Q: The target is an MPN domain-containing protein from Bacteroidota.

Target sequence: MSNWNFEIIEFIEEFKIILLNRAHRVLGIVPISVGGTAGTICDPKVIYVTALKCNAASIVLVHNHPSGNLRPSQADIELTKKLKAAGQFLDLPVLDHIILTRDSYFSFADEGYL

Starting minibinder: SARIITFELRKTPGGFILVQRDDDGTERILARSNDAIPLFDLFQEKIEEEQRKEAESADPGHEVNARISFRKQ

The predicted pose of the binder on its target:
Amino acid sequence: MSNWNFEIIEFIEEFKIILLNRAHRVLGIVPISVGGTAGTICDPKVIYVTALKCNAASIVLVHNHPSGNLRPSQADIELTKKLKAAGQFLDLPVLDHIILTRDSYFSFADEGYL
Amino acid sequence: SARIITFELRKTPGGFILVQRDDDGTERILARSNDAIPLFDLFQEKIEEEQRKEAESADPGHEVNARISFRKQ
């Protein structure tokens, strides 16, 4: 049987990036987080080193909010702004940033944050 | 000529679905869940599986596409 109880959720916040080529085909989905159960550290240098080494043409950010809060934190907003700016200079645009919760999602692009 | 297999995550009124679309336009729902996180994990697993098959194939024209679309139905 599953070790998980749907009524009690203990999730770690994890960041992943989806690396895309020019045809928007997936080159890879890579974990970027360096944190543990207390939080996730997301370094723009690590993100773009990874993307450049894979010859990605664009990226999509994905992370989860264990709390179930769909609203991006101020830290999420600031990170996304930094990555968007870096991507513009590197010709490696951030196409979206997706926040996942247990039963829903938030898209930065759909909500006008990109 | 490459065969293209597309995987897509969709938000529906009843939750989330993972869809596979073949190069002839046929769509199949691979899984449904009220929880997006297991479906994203399955989405990743499907992409990696097909990429592995492509690497092992004697026919190098096999291509895998993936899309994320959280459009409401």

A: The structures and binding effects described here, however plausible, are computed predictions, not measurements.

Q: In the first trial, which way do the binder mutations Asn65 to Phe and Phe70 to Arg push binding?

A: Downward, the prediction says. Both sit in the binder's fourth strand. Neither this variant nor the starting design docks reliably, so contacts cannot explain the drop.

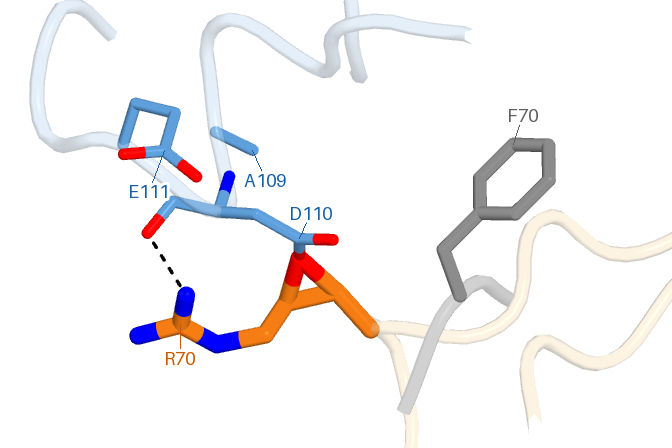
Phe70 to Arg near target Ala109, Asp110 and Glu111, with the old binder overlaid on the new pose (old side chain gray, new orange, target blue). The close-ups each come from a single predicted structure, whose polar contacts are dashed; the text follows the consensus of the predictions, so the two can differ.

Q: If we swap in Ala36 to Phe and Phe40 to Leu, does the binder hold on differently?

A: Yes, it is predicted to lose hold. The binder's helix gains an aromatic ring at one position and loses one at another, without settling on the target.

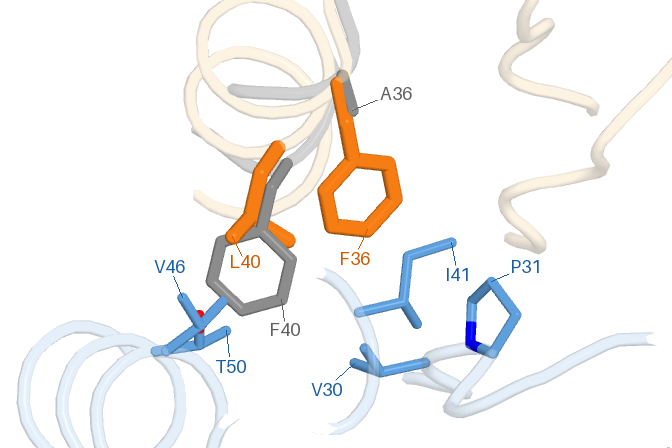
Ala36 to Phe and Phe40 to Leu, overlaid near target Val30, Pro31 and Ile41.

Q: Do Glu63 to Gln and Phe70 to Met improve binding, or are they a liability?

A: A predicted liability. A loop loses a charge and the fourth strand trades a ring for a flexible chain, but placement stays uncertain.

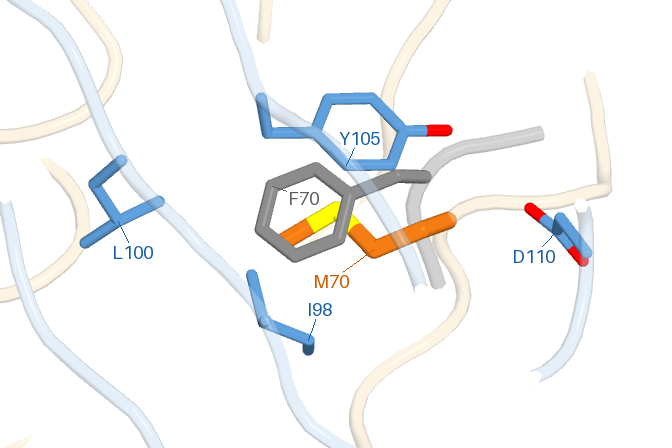
Phe70 to Met near target Ile98, Leu100 and Tyr105.

Q: In which direction do Lys11 to Arg and Ile68 to Val push binding?

A: Downward, as modelled. These mutations in the first and fourth strands are conservative, and no trustworthy contacts account for the result.

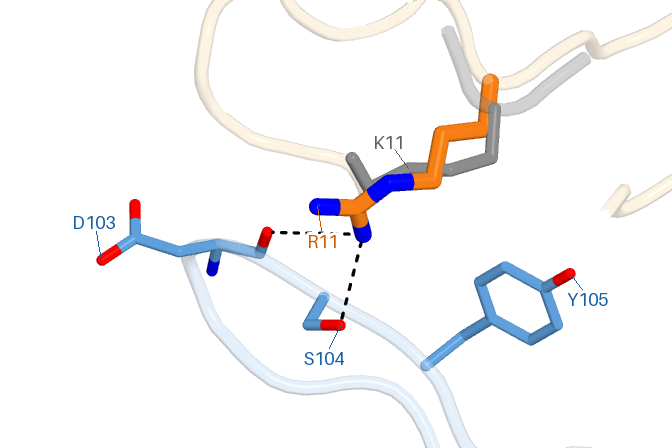
Lys11 to Arg near target Asp103, Ser104 and Tyr105.

Q: With Ile68 to Arg and Phe70 to Val, does the grip change?

A: Yes, the computed grip weakens. The fourth strand loses hydrophobic bulk and gains a charge, though the pose is too doubtful to blame either.

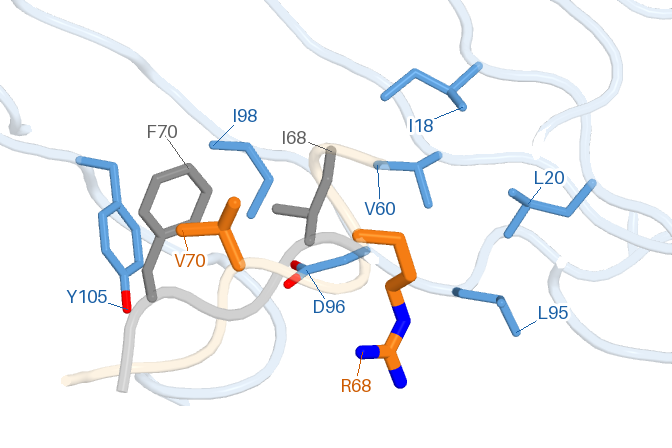
Ile68 to Arg and Phe70 to Val near target Ile18, Ile98 and Tyr105.

Q: Are Asn34 to Thr and Gln51 to Lys a help or a liability?

A: A liability, by prediction. Both positions, in a loop and the helix respectively, remain polar, and no clear interface forms.

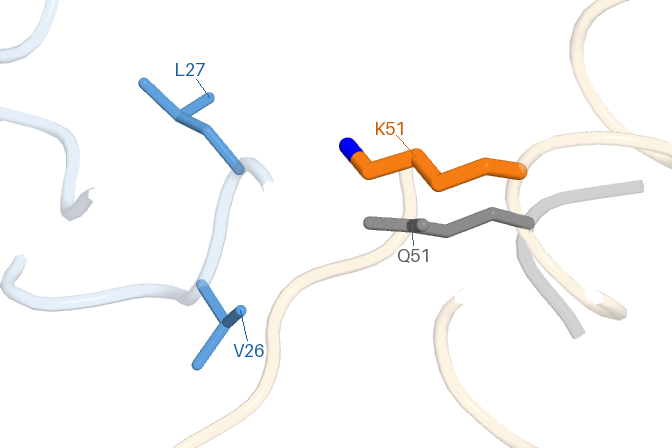
Gln51 to Lys near target Val26 and Leu27.

Q: Where do Ile37 to Met and Phe70 to Ala push binding?

A: Predicted binding goes down. The helix mutation stays hydrophobic while the strand loses a ring, and docking is still unresolved.

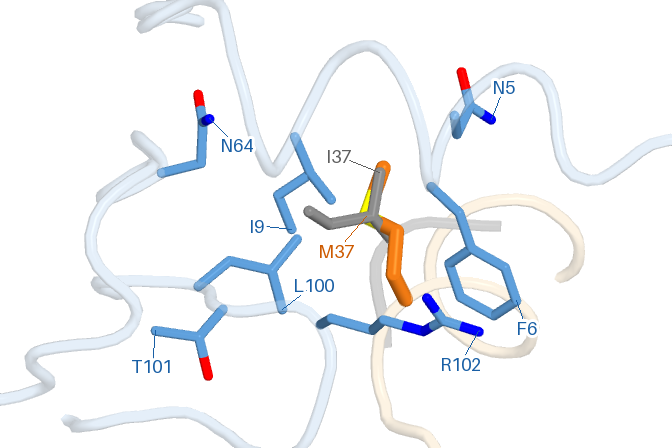
Ile37 to Met near target Asn64, Leu100 and Thr101.

Q: If we swap in Phe40 to Asp and Arg71 to His, does the binder hold differently?

A: Yes, it is expected to hold less well. Mutating the helix and fourth strand this way makes the binder more negative, but there is no dependable pose to interpret.

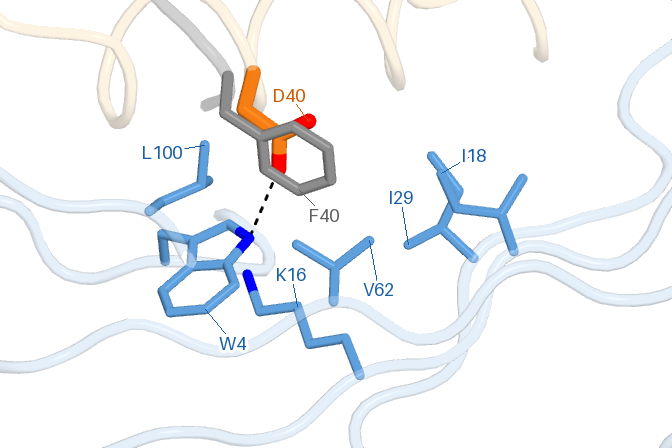
Phe40 to Asp near target Lys16, Ile29, Val62 and Leu100.

Q: Do Asn65 to Asp and Phe70 to Glu help or hurt?

A: They hurt in the prediction. The fourth strand gains acidic side chains, with no identifiable partners on the target.

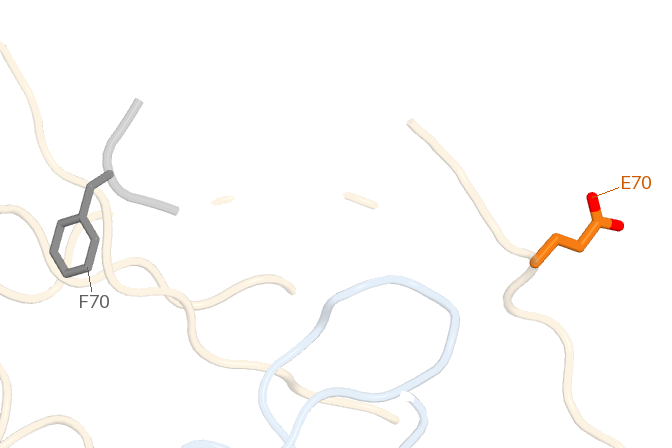
Phe70 to Glu in overlay, with no target residue close enough to draw.

Q: Which way do Glu48 to His and Phe70 to Lys move binding?

A: Nowhere; predicted binding stays about put. This helix and strand pair also leaves the binder unplaced, so the tie says little about what either position prefers.

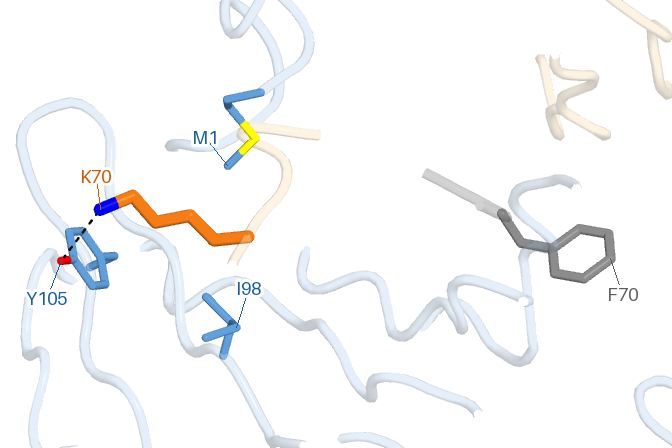
Phe70 to Lys, overlaid near target Met1, Ile98 and Tyr105.

Q: Does the hold change with Asp35 to Gly and Asp41 to Gln?

A: Yes, the modelled hold loosens. Negative charges disappear from the helix and the loop before it, but I cannot tie that to any contact.

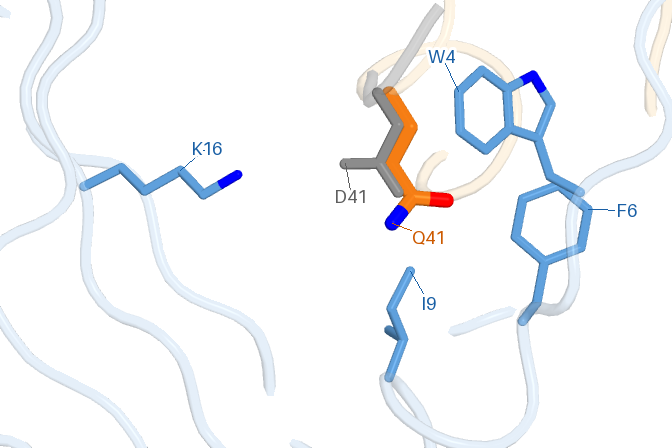
Asp41 to Gln near target Trp4, Phe6, Ile9 and Lys16.

Q: Are Asn65 to Ala and Phe70 to Arg an improvement or a liability?

A: A computed liability, again without a credible pose. Arg70 has now fared worse alongside both a large and a small residue at 65, which casts suspicion on it without isolating it. The starting design remains the current lead.

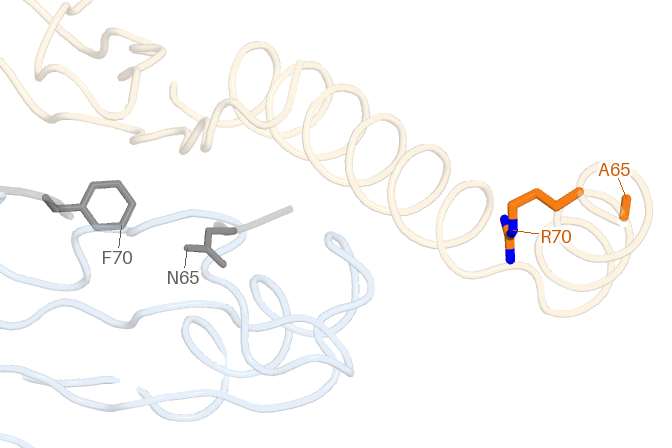
Asn65 to Ala and Phe70 to Arg in overlay, with no target residue close enough to draw.

Q: In which direction do Phe16 to Trp and Ala66 to Val push binding?

A: Sharply upward in the prediction, and a well-defined pose appears. Trp16, in the binder's second strand, lies against target Asp103, Ser104 and Tyr105 and hydrogen-bonds to the backbone of target Arg102. Tryptophan offers a broader ring than phenylalanine, plus an NH donor, which may anchor it on this loop.

Val66, in the fourth strand, forms a backbone-to-backbone hydrogen bond with target Val26. Alanine could make that bond too, so any benefit may come from valine's preference for strands. The mutations share the credit, and both enter the current lead.

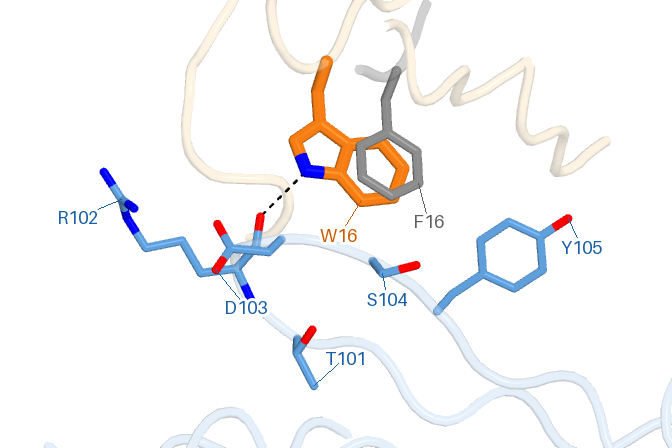
Phe16 to Trp beside target Arg102, Asp103, Ser104 and Tyr105.

Q: If we swap in Phe70 to Trp and Lys72 to Tyr, does the binder hold differently?

A: Yes, it loses much of its predicted hold, and the pose becomes unreliable again. In the current lead, Phe70 rests on target Ile98 and Tyr105, and both it and Lys72 hydrogen-bond with Tyr105. The larger tryptophan may crowd this patch, or tyrosine may fail to replace lysine's flexible hydrogen-bonding arm. This trial cannot separate the two, and neither is kept.

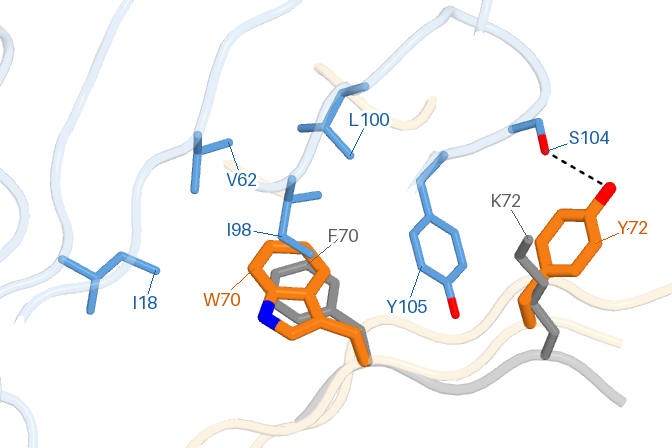
Phe70 to Trp and Lys72 to Tyr near target Ile18, Ile98 and Tyr105.

Q: Do Phe40 to Ile and Glu63 to Gln improve binding, or are they a liability?

A: Neither; they are about neutral as modelled. Phe40 touches target Lys16, Ile29, Val62 and Leu100, whereas the smaller Ile40 reaches only Lys16. Uncharged Gln63 gives up a salt bridge with target Arg25 and merely grazes it. Binder Trp16 also loses touch with target Asp103, and binder Ile37 with target Leu100.

The contacts do not explain why these losses cost so little, but they suggest some tolerance here. The current lead stands.

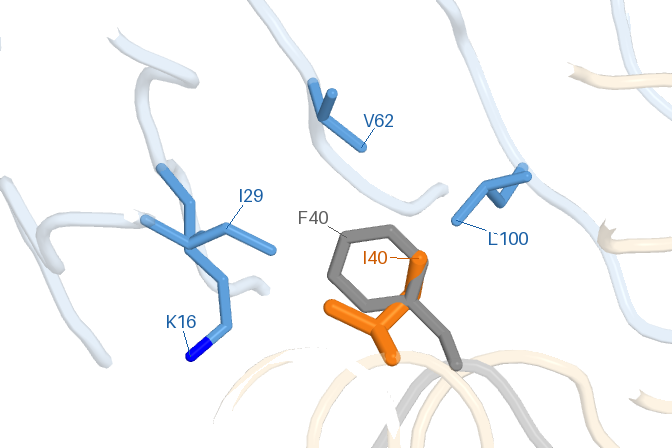
Phe40 to Ile near target Lys16, Ile29, Val62 and Leu100.

Q: Which way do Gln44 to Glu and Lys72 to Arg push binding?

A: Nowhere much, by prediction. On the helix, Glu44 still leans on target Ile29 but trades glutamine's hydrogen bond to that residue's backbone for a salt bridge with target Lys16. Arg72 keeps lysine's contacts with target Tyr105 and adds a bond through its own backbone, while binder Ile37 slips off target Leu100. Gains and losses may cancel, and neither mutation is carried forward from this trial.

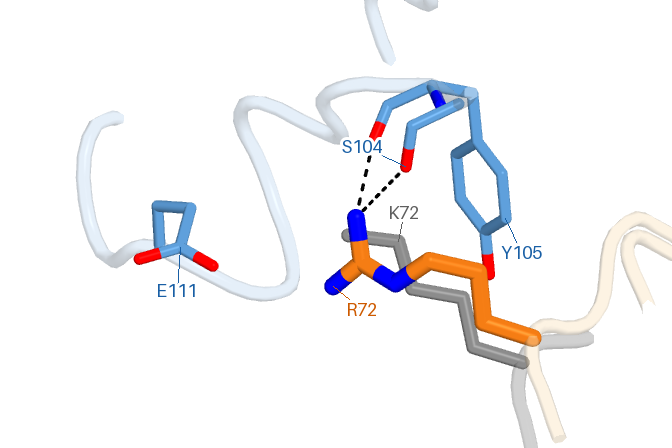
Lys72 to Arg near target Ser104, Tyr105 and Glu111.

Q: With Ala36 to Gly and Gln44 to Glu, does the binder hold differently?

A: Yes, it is predicted to hold far better. Ala36 touched target Leu100; Gly36 instead makes a backbone-to-backbone hydrogen bond with target Arg102. Glu44 again pairs with target Lys16 and rests on Ile29. Binder Lys11, Trp16 and Ile37 gain contacts with target Ser104, Leu100 and Thr101, respectively.

Removing the methyl group plausibly lets the start of the helix approach the target's loop. Glu44 brought no net gain alongside Arg72, which points toward glycine or the combination, but neither appears alone. Both join the current lead.

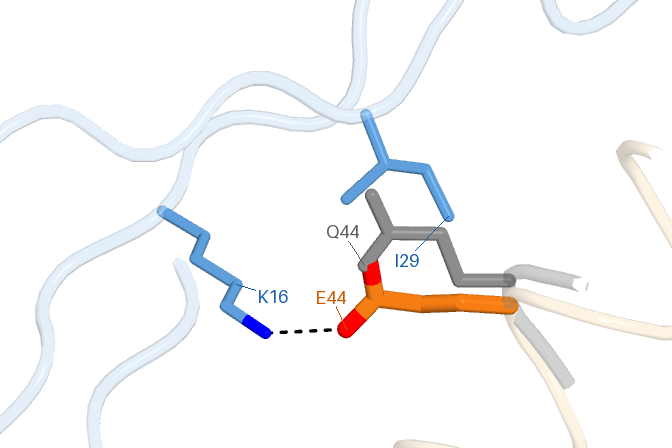
Gln44 to Glu beside target Lys16 and Ile29.

Q: Which design comes out best overall?

A: That last one, carrying Trp16, Gly36, Glu44 and Val66. It has a confidently modelled interface and far better predicted binding than the start.

Final sequence: SARIITFELRKTPGGWILVQRDDDGTERILARSNDGIPLFDLFEEKIEEEQRKEAESADPGHEVNVRISFRKQ

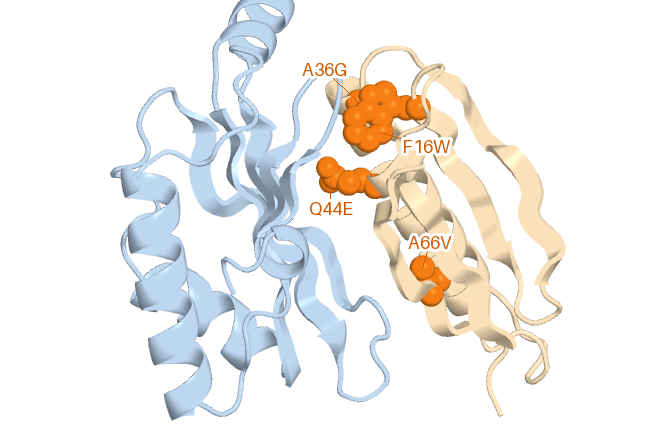
The final complex, with the target pale blue, the binder pale orange and the mutated side chains as orange spheres.

Q: What does this target want from a binder?

A: The predictions favor a close fit around the target's stretch from Leu100 to Tyr105, with a broad, hydrogen-bonding ring at binder position 16 and glycine at 36. They also favor a fourth strand that hydrogen-bonds to target Val26 through Val66, and to target Tyr105 through positions 70 to 72, with lysine or arginine at 72.

Hydrophobic binder residues cover the target's nonpolar face: Ile37 and Phe40 meet Leu100, Ile68 meets Ile18 and Val26, and Phe70 meets Ile18, Ile98 and Tyr105. Isoleucine also seems tolerated at 40. Acidic side chains complete the modelled interface, with binder Asp41 and Glu44 pairing with target Lys16, and binder Glu54 with target Arg25.

The clearest thing to avoid is combining Trp70 with Tyr72. Most other replacements of Phe70 also fared worse, though always with a second mutation and without a reliable pose, so the predictions favor keeping it on weaker evidence.